The starting design is an antibody Fv that sits against an MSS4 homolog, a guanine nucleotide exchange factor from Hymenoptera, mainly through its heavy-chain loops.

Target: MSTNIIELKKDTEGKNKDKIYCSFCPSKMLNAGAARLINMDFALPYIHSKAEDKANQSETISAYWLIEDMYTFENIGVSHTVGNVKYLACADCERGPVGWHDLSTKKSYVASCRVKYE

Starting design: VH: QVQLVQSGAEVKKPGASVKVSCKASGYNFDQNEVNWVRQAPGQGLEWMGWILSALEYTNYAQKVQGRVTMTADTSTSTAYMDLRSLRSDDTAVYYCARRQVFVRDKYMDVWGQGTTVTVSS VL: DIVMTQTPLSLSVTPGQPASISCKSSQSLLDSRGDTLLYWYLQKPGQPPQLLIYKASNRFSGVPDRFSGSGSGTDFTLKISRVEAEDVGIYYCMQGLKGSYTFGQGTKVEIK

A model of the two together, with the target as the first chain:
């Protein structure tokens, strides 16, 4: 999703207008207003199933939904640790990474282009 | 069949430590809190703290801060509560309780059977 | 620290009669999402606590409909419309605001 289209997904406070869902299944991850859009560069591995994929390639994503408190999620899976982060995936279908969790700040980041909006 | 099964009764002297285990089955231990609640003889329930299992984030009650360490072993789905520098007023039944946290309705719904810890000289 | 105060501390009830337990908090239990983080537990003799009511008024799965919770802000009530022998034990309210938990002192319910 381009930067211009992502800007249409935030409200006047910079929070998500729409509910945020898994791209592959009906799992609702976040209610409207639960996250704030930020611009930052962070590399995520390409999307894979935990059971299927040994991909070692990443892409840099520049727009993330910031979640200050993990307990804000309606549904999220936490995977294994890589350096100082844990990757986030759909808890229901286990596809991901959809984002990352910083172990030092305890903040969570959901890639704006790896989710569905409703 | 969500279950929490705790380790057996312990008798300790003042100044010692105790480590109580809580083994989970029937649910995703990694993505949930384990809370620890104790009850002294004839007294009410006292919350001691929680651990969010896979992340090992903790929050301890102020009364036990500095004396308690809570840990989790995701490979065995087991939570531990280690209470140090025991005093006679630490004599209690210690319960573990699951709290689901990545859901809309968050509450402690499943409890272990309790572990009696007696601290006496 | 949020203080939870229960009244009465003890209650003797004739079988089939109603019972009512009050719980007051030192501050509002309403969170930023509009949920009231007040919970009721029953501890039967020799058993661990069991959840009865969550978010002030919602009955937990399997709990008989003779149990009802009400209240908002700082004042809460648990009612048992007709007390049965299996309802004996100690009832606790609990607040869950900000991820720190506090129980009331407990109310012992006995059959006359």
């Amino acid at each position: 999703m381009s930067t211009n289209i992502i800007e249409l997904k935030k409200d006047t406070e910079g929070k998500n207008k729409d509910k945020i869902y898994c791209s592959f299944c009906p799992s609702k991850m976040l209610n409207a207003g639960a996250a704030r859009l930020i611009n930052m560069d962070f590399a995520l591995p390409y999307i894979h199933s935990k059971a299927e994929d040994k991909a070692n390639q990443s892409e840099t994503i520049s727009a993330y939904w910031l979640i200050e408190d993990m307990y804000t999620f309606e549904n999220i899976g936490v995977s294994h640790t890589v350096g100082n982060v844990k990757y986030l995936a759909c808890a229901d279908c286990e596809r991901g990474p959809v984002g990352w969790h910083d172990l030092s700040t305890k903040k969570s980041y959901v890639a704006s282009c790896r989710v569905k909006y409703e | 069949q969500v279950q929490l099964v705790q380790s057996g009764a312990e008798v300790k002297k003042p100044g010692a430590s105790v480590k109580v285990s809580c083994k989970a089955s029937g649910y995703n231990f990694d993505q949930n809190e384990v809370n620890w609640v104790r009850q002294a003889p004839g007294q009410g329930l006292e919350w001691m703290g929680w651990i969010l299992s896979a992340l090992e984030y903790t929050n301890y009650a102020q009364k036990v801060q500095g004396r308690v360490t809570m840990t989790a072993d995701t490979s065995t789905s087991t939570a531990y509560m280690d209470l140090r520098s025991l005093r006679s007023d630490d004599t209690a039944v210690y319960y573990c309780a699951r709290r689901q946290v990545f859901v809309r309705d968050k509450y402690m719904d499943v409890w272990g059977q309790g572990t009696t810890v007696t601290v006496s000289s | 620290d949020i203080v939870m105060t229960q009244t009465p501390l003890s209650l003797s009830v004739t079988p089939g009669q109603p019972a009512s337990i009050s719980c007051k908090s030192s501050q509002s239990l309403l969170d930023s999402r509009g949920d009231t983080l007040l919970y009721w537990y029953l501890q039967k003799p020799g058993q661990p606590p069991q959840l009865l009511i969550y978010k002030a008024s919602n009955r937990f799965s399997g709990v008989p409909d003779r149990f009802s919770g009400s209240g908002s802000g700082t004042d809460f009530t648990l009612k048992i419309s007709r007390v049965e022998a299996e309802d004996v034990g100690i009832y606790y309210c609990m607040q869950g605001l900000k991820g720190s938990y506090t129980f009331g002192q407990g109310t012992k319910v006995e059959i006359k």

Numbering is sequential along each chain. Heavy L52, V101, F102 and K106 surround target Y71, a helix residue that hydrogen-bonds to heavy E33. Heavy Q31, L55 and Y57 extend the interface over nearby loop and strand residues. All structures and outcomes here come from computation, and none from an assay. The starting design is the current lead until a variant displaces it.

## Variant 1

Problem: Heavy L52 rests on target Y71, and heavy F102 on target M70, Y71 and I76. What does heavy L52Y/F102Y do?

Solution: The calculation strongly disfavors it and yields no reliable pose. Added bulk and hydroxyls may crowd this hydrophobic patch.

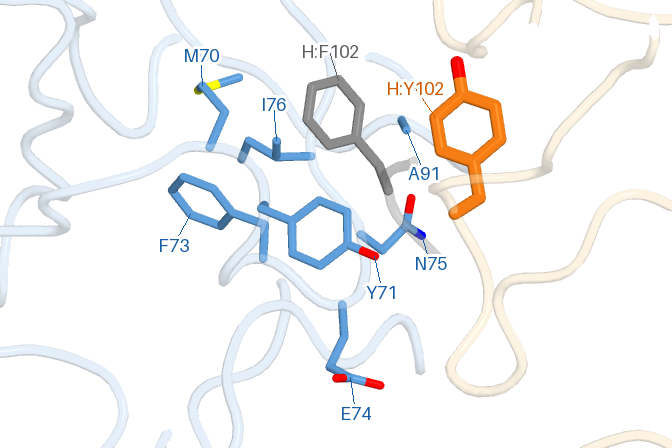
Heavy F102Y near target M70, Y71 and I76, with the old side chain gray, the new orange and target residues blue. Only one of the repeated predictions is pictured each time, with dashes for its possible hydrogen bonds; the discussion ignores those that don't recur across predictions.

## Variant 2

Problem: Heavy Q31 hydrogen-bonds to the target V78 backbone, while heavy F102 covers the hydrophobic patch. How does heavy Q31K/F102V fare?

Solution: It is expected to reduce affinity greatly. Its placement is uncertain, but valine probably cannot fill the ring's space, and lysine may lose the hydrogen bond.

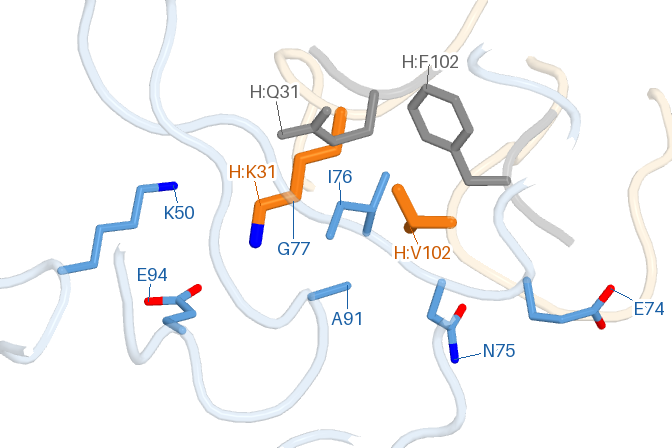
Heavy Q31K/F102V with target N75, I76 and G77.

## Variant 3

Problem: Heavy Q31F and light R33L replace the partner of target V78 and an arginine without lasting contact. What follows?

Solution: The pair is strongly disfavored by the calculation, and no dependable pose emerges. Phenylalanine cannot reproduce the amide's hydrogen bond, which may contribute.

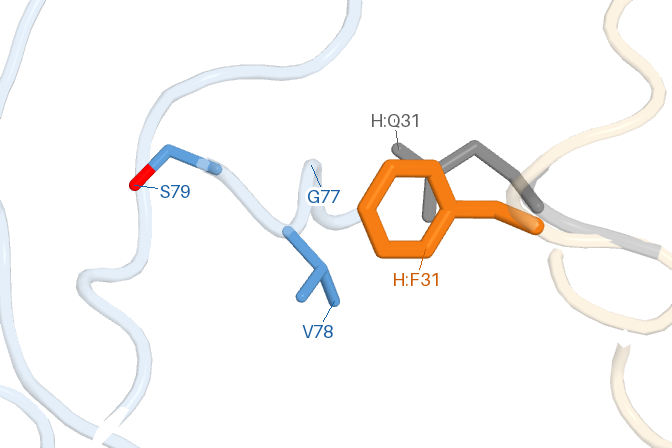
Heavy Q31F, overlaid on the current lead's pose, with target G77, V78 and S79.

## Variant 4

Problem: Heavy R104 grazes target E74, and heavy K106 lies against target Y71. What about heavy R104E/K106I?

Solution: A large loss of affinity is expected. With no trustworthy pose, repulsion between the new glutamate and target E74 is only a plausible cause.

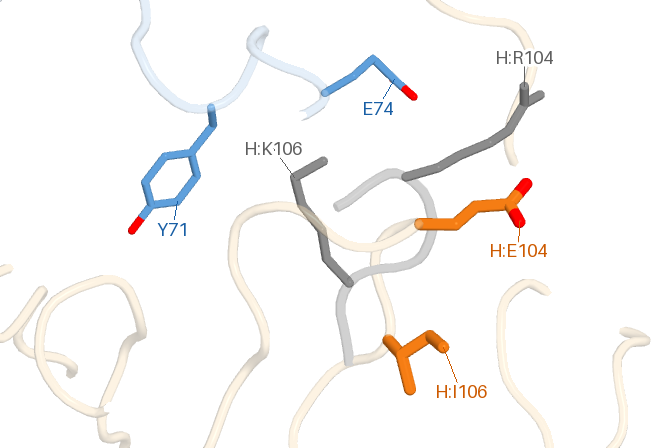
Heavy R104E/K106I, overlaid on the current lead's pose, with target Y71 and E74.

## Variant 5

Problem: Heavy Q31K/K106P alters residues touching target V78 and Y71, respectively. How does it compare?

Solution: The calculation strongly disfavors it, leaving the contacts unresolved. Proline may distort heavy CDR3, though the lysine could also be responsible.

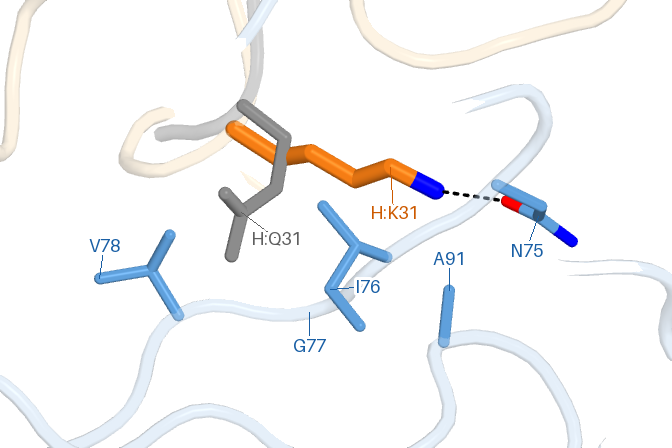
Heavy Q31K with target I76, G77 and V78.

## Variant 6

Problem: Heavy L52N/R104N puts small amides where leucine meets target Y71 and arginine brushes target E74. What happens?

Solution: This variant is expected to reduce affinity and has no clear pose. Asparagine may cover the tyrosine ring less well than leucine.

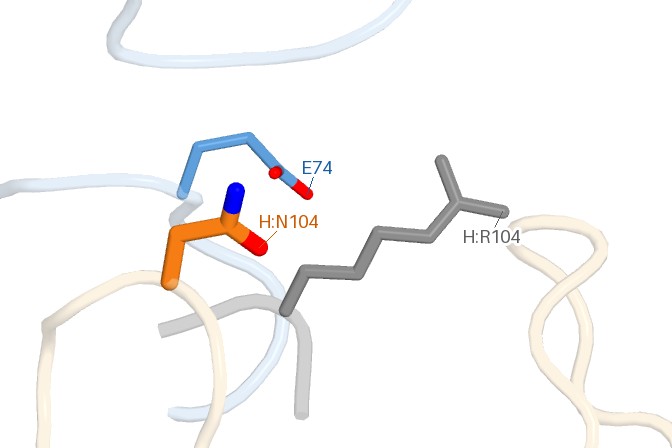
Heavy R104N with target E74.

## Variant 7

Problem: Heavy R99 skims target Y71, heavy R104 skims target E74, and heavy K106 leans on target Y71. What does heavy R99G/R104K/K106R do?

Solution: It is disfavored by the calculation. Glycine might loosen the loop, but no reliable contacts are available to explain the result.

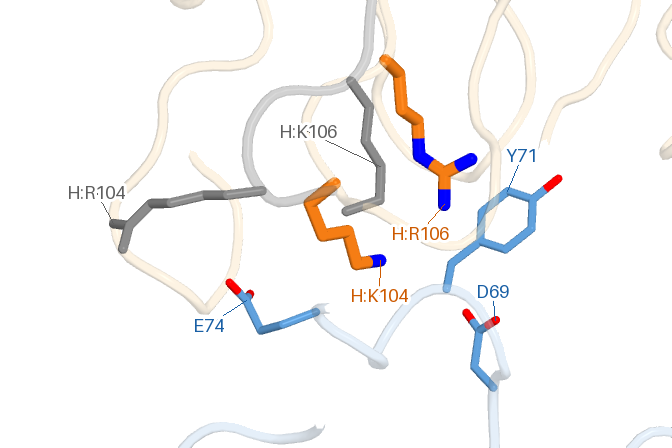
Heavy R104K/K106R, overlaid on the current lead's pose, with target D69, Y71 and E74.

## Variant 8

Problem: Heavy A54 just reaches target K86, and light R33 has no regular partner. What comes of heavy A54E with light R33N?

Solution: The pair is expected to enhance affinity greatly and becomes the current lead. Heavy E54 forms a salt bridge with target K86, and heavy Q31 settles against target V78. The charge pairing probably helps, although light N33, still unengaged, may share the credit.

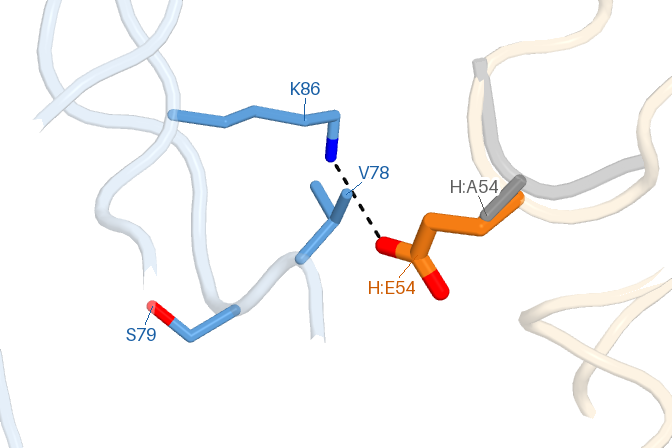
Heavy A54E with target V78, S79 and K86.

## Variant 9

Problem: Heavy D30 makes no lasting contact, while heavy Y57 hydrogen-bonds to target H101 and lies along target K106. How does heavy D30E/Y57E fare?

Solution: The calculation strongly disfavors it and cannot place it reliably. Losing the tyrosine's contacts may be costly in this setting, or the substitution at heavy 30 may be responsible.

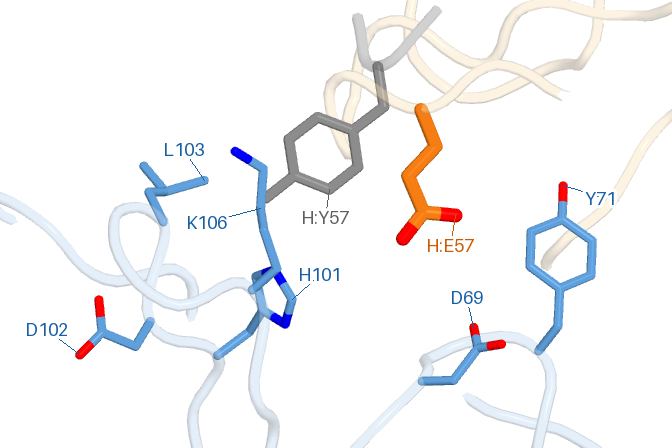
Heavy Y57E with target H101, L103 and K106.

## Variant 10

Problem: Heavy V101 touches target Y71, beside heavy F102 on the hydrophobic patch. What if heavy V101F/F102Y enlarges both?

Solution: Affinity is expected to fall sharply. No convincing pose results, perhaps because the patch lacks room for both larger side chains.

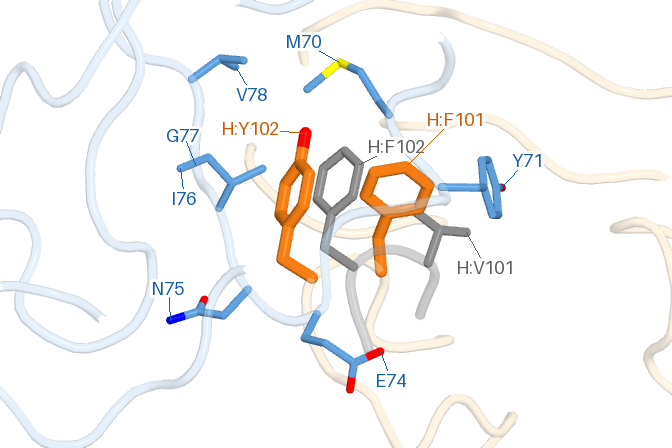
Heavy V101F/F102Y with target M70, Y71 and I76.

## Variant 11

Problem: In the current lead, heavy R99 grazes target Y71, and heavy R104 lies against target E74 in a salt bridge. What does heavy R99F/R104K do?

Solution: It is favored by the calculation and becomes the current lead. Heavy F99 has no steady partner, while heavy K104 stays against target E74, trading the salt bridge for a hydrogen bond between backbones. Heavy F102 gains a similar bond with target I76, and light N33 hydrogen-bonds to target N31 and the target T72 backbone. Packing fades between heavy L52 and target Y71, and between heavy L55 and target M70. The loops seem to reseat for better hydrogen bonding, though neither substitution can be credited alone.

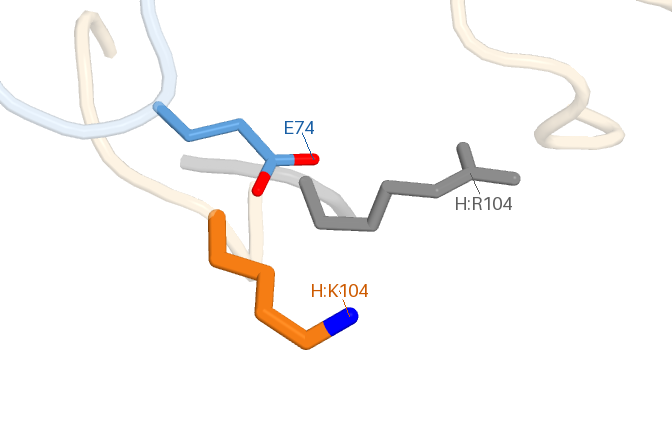
Heavy R104K with target E74.

## Variant 12

Problem: Heavy E33 presses on and hydrogen-bonds to target Y71, and heavy K106 now only brushes target Y71 and F73. What about heavy E33R/K106G?

Solution: The calculation strongly disfavors it, with no settled pose. Arginine may disrupt the tyrosine's hydrogen bond, and glycine may slacken heavy CDR3.

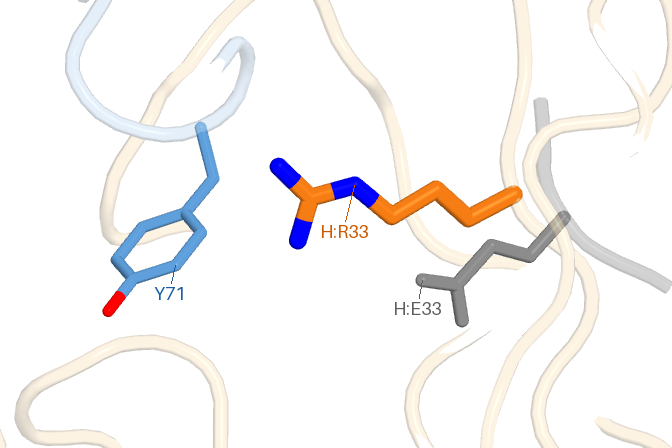
Heavy E33R with target Y71.

## Variant 13

Problem: Heavy F102 covers the hydrophobic patch and pairs backbones with target N75 and I76. Heavy V103 skims target F73, E74 and N75, while light G99 is unengaged. What follows from heavy F102R/V103L with light G99A?

Solution: These substitutions are expected to reduce affinity greatly. The geometry is uncertain, but putting a charge on a hydrophobic surface is a likely penalty.

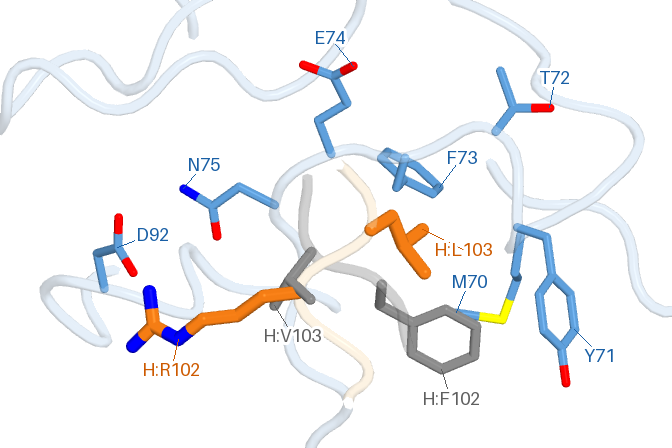
Heavy F102R/V103L, overlaid on the current lead's pose, with target M70, Y71, E74 and N75.

## Variant 14

Problem: Heavy L55 rests on target V78 and K86, and light S32 grazes target T72. How does heavy L55F with light S32D compare?

Solution: It is disfavored by the calculation. Heavy F55 adds contact with target M70 and H101, while light D32 loses touch with the target. The wider packing does not explain the result; the ring may fit awkwardly, or aspartate may be repelled by target D69.

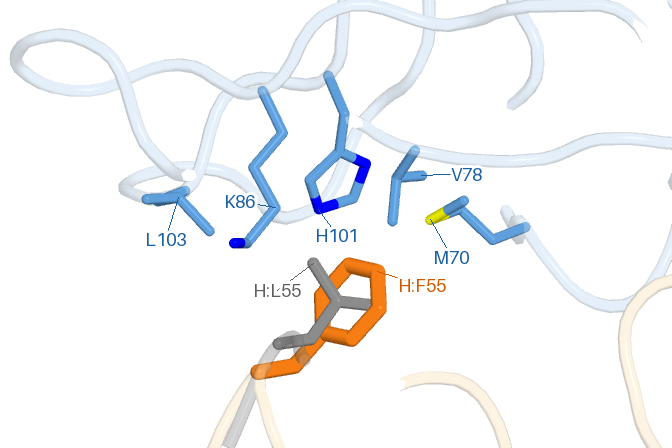
Heavy L55F with target M70, V78, K86 and H101.

## Variant 15

Problem: Heavy L52 now scarcely reaches target Y71, and heavy L55 lies on target V78 and K86. What does heavy L52V/L55M do?

Solution: Reduced affinity is expected. Heavy M55 also reaches target H101, and heavy E54 gains contacts with target V78 and K86. However, heavy V52 disengages, heavy F102 stops packing against target Y71, and heavy Q31 leaves target G77. These losses may outweigh the gains here.

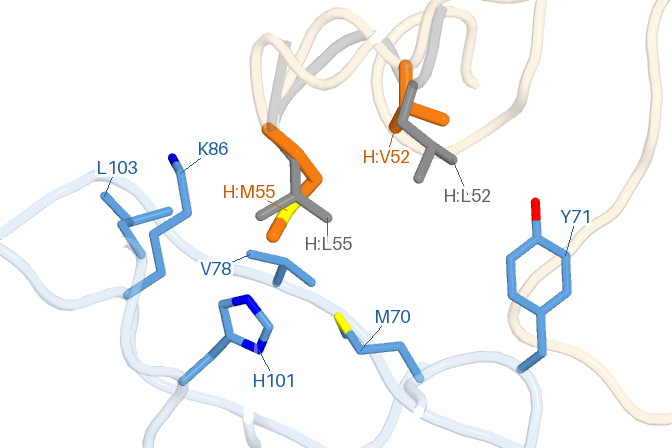
Heavy L52V/L55M with target Y71, V78, K86 and H101.

## Variant 16

Problem: Heavy E54 is salt-bridged to target K86. Heavy Y57 hydrogen-bonds to target H101 and rests on target L103 and K106, while light S32 brushes target T72. What comes of heavy E54A/Y57E with light S32Q?

Solution: The calculation favors it, making it the current lead. Heavy A54 sits against target V78, with its backbone hydrogen-bonded to target K86. Heavy E57 forms a salt bridge with target K106, and light Q32 hydrogen-bonds to target D69 and T72. Heavy L55 exchanges target K86 for M70 and H101, and heavy E56 packs against that lysine. Heavy Q31 and F102 lose their packing on target G77 and Y71, respectively.

A salt bridge from heavy E56 to target K86 may make heavy E54 dispensable. Heavy Y57E also appears in the strongly disfavored variant 9, so the accompanying substitutions or the altered lead probably matter.

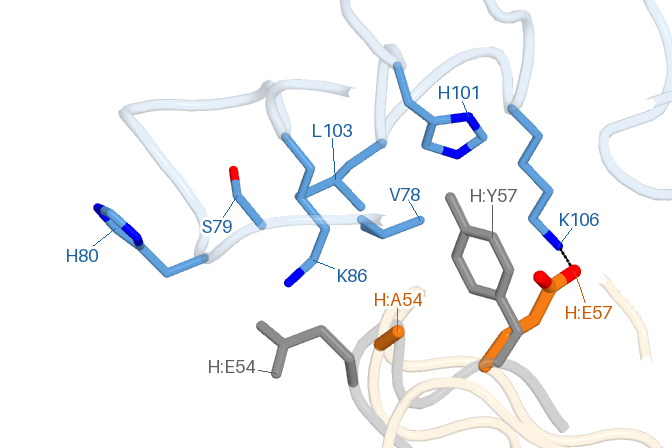
Heavy E54A/Y57E with target V78, K86, H101 and K106.

## The resulting design

Variant 16 is the overall best and is expected to enhance affinity greatly over the start. It carries heavy Y57E/R99F/R104K and light S32Q/R33N, with heavy 54 back at alanine.

Final design: VH: QVQLVQSGAEVKKPGASVKVSCKASGYNFDQNEVNWVRQAPGQGLEWMGWILSALEETNYAQKVQGRVTMTADTSTSTAYMDLRSLRSDDTAVYYCARFQVFVKDKYMDVWGQGTTVTVSS VL: DIVMTQTPLSLSVTPGQPASISCKSSQSLLDQNGDTLLYWYLQKPGQPPQLLIYKASNRFSGVPDRFSGSGSGTDFTLKISRVEAEDVGIYYCMQGLKGSYTFGQGTKVEIK

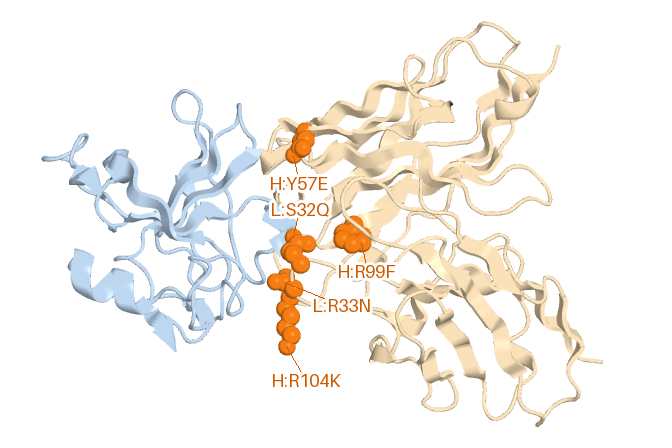
The whole final complex, target pale blue and binder pale orange, with side chains that differ from the start as orange spheres.

The predictions favor a closely fitted hydrophobic center: phenylalanine at heavy 102 over target M70, I76 and V78, leucine beside it at heavy 55, and valine at heavy 101 against target Y71. Hydrogen bonds flank it, from glutamine at heavy 31 to the target V78 backbone and between glutamate at heavy 33 and target Y71.

At the rim, they favor glutamates at heavy 56 and 57 facing target K86 and K106, lysine at heavy 104 against target E74, and lysine at heavy 106 bonding to the backbone of target Y71 and F73. Neutral amides at light 32 and 33 suit target D69, T72 and N31.

Every variant replacing heavy Q31, E33, L52, L55, V101, F102 or K106 is disfavored, although none of these substitutions is tested alone. The predictions therefore advise against adding bulk or charge to the center, putting glycine or proline into heavy CDR3, or bringing acidic side chains toward target D69 and E74.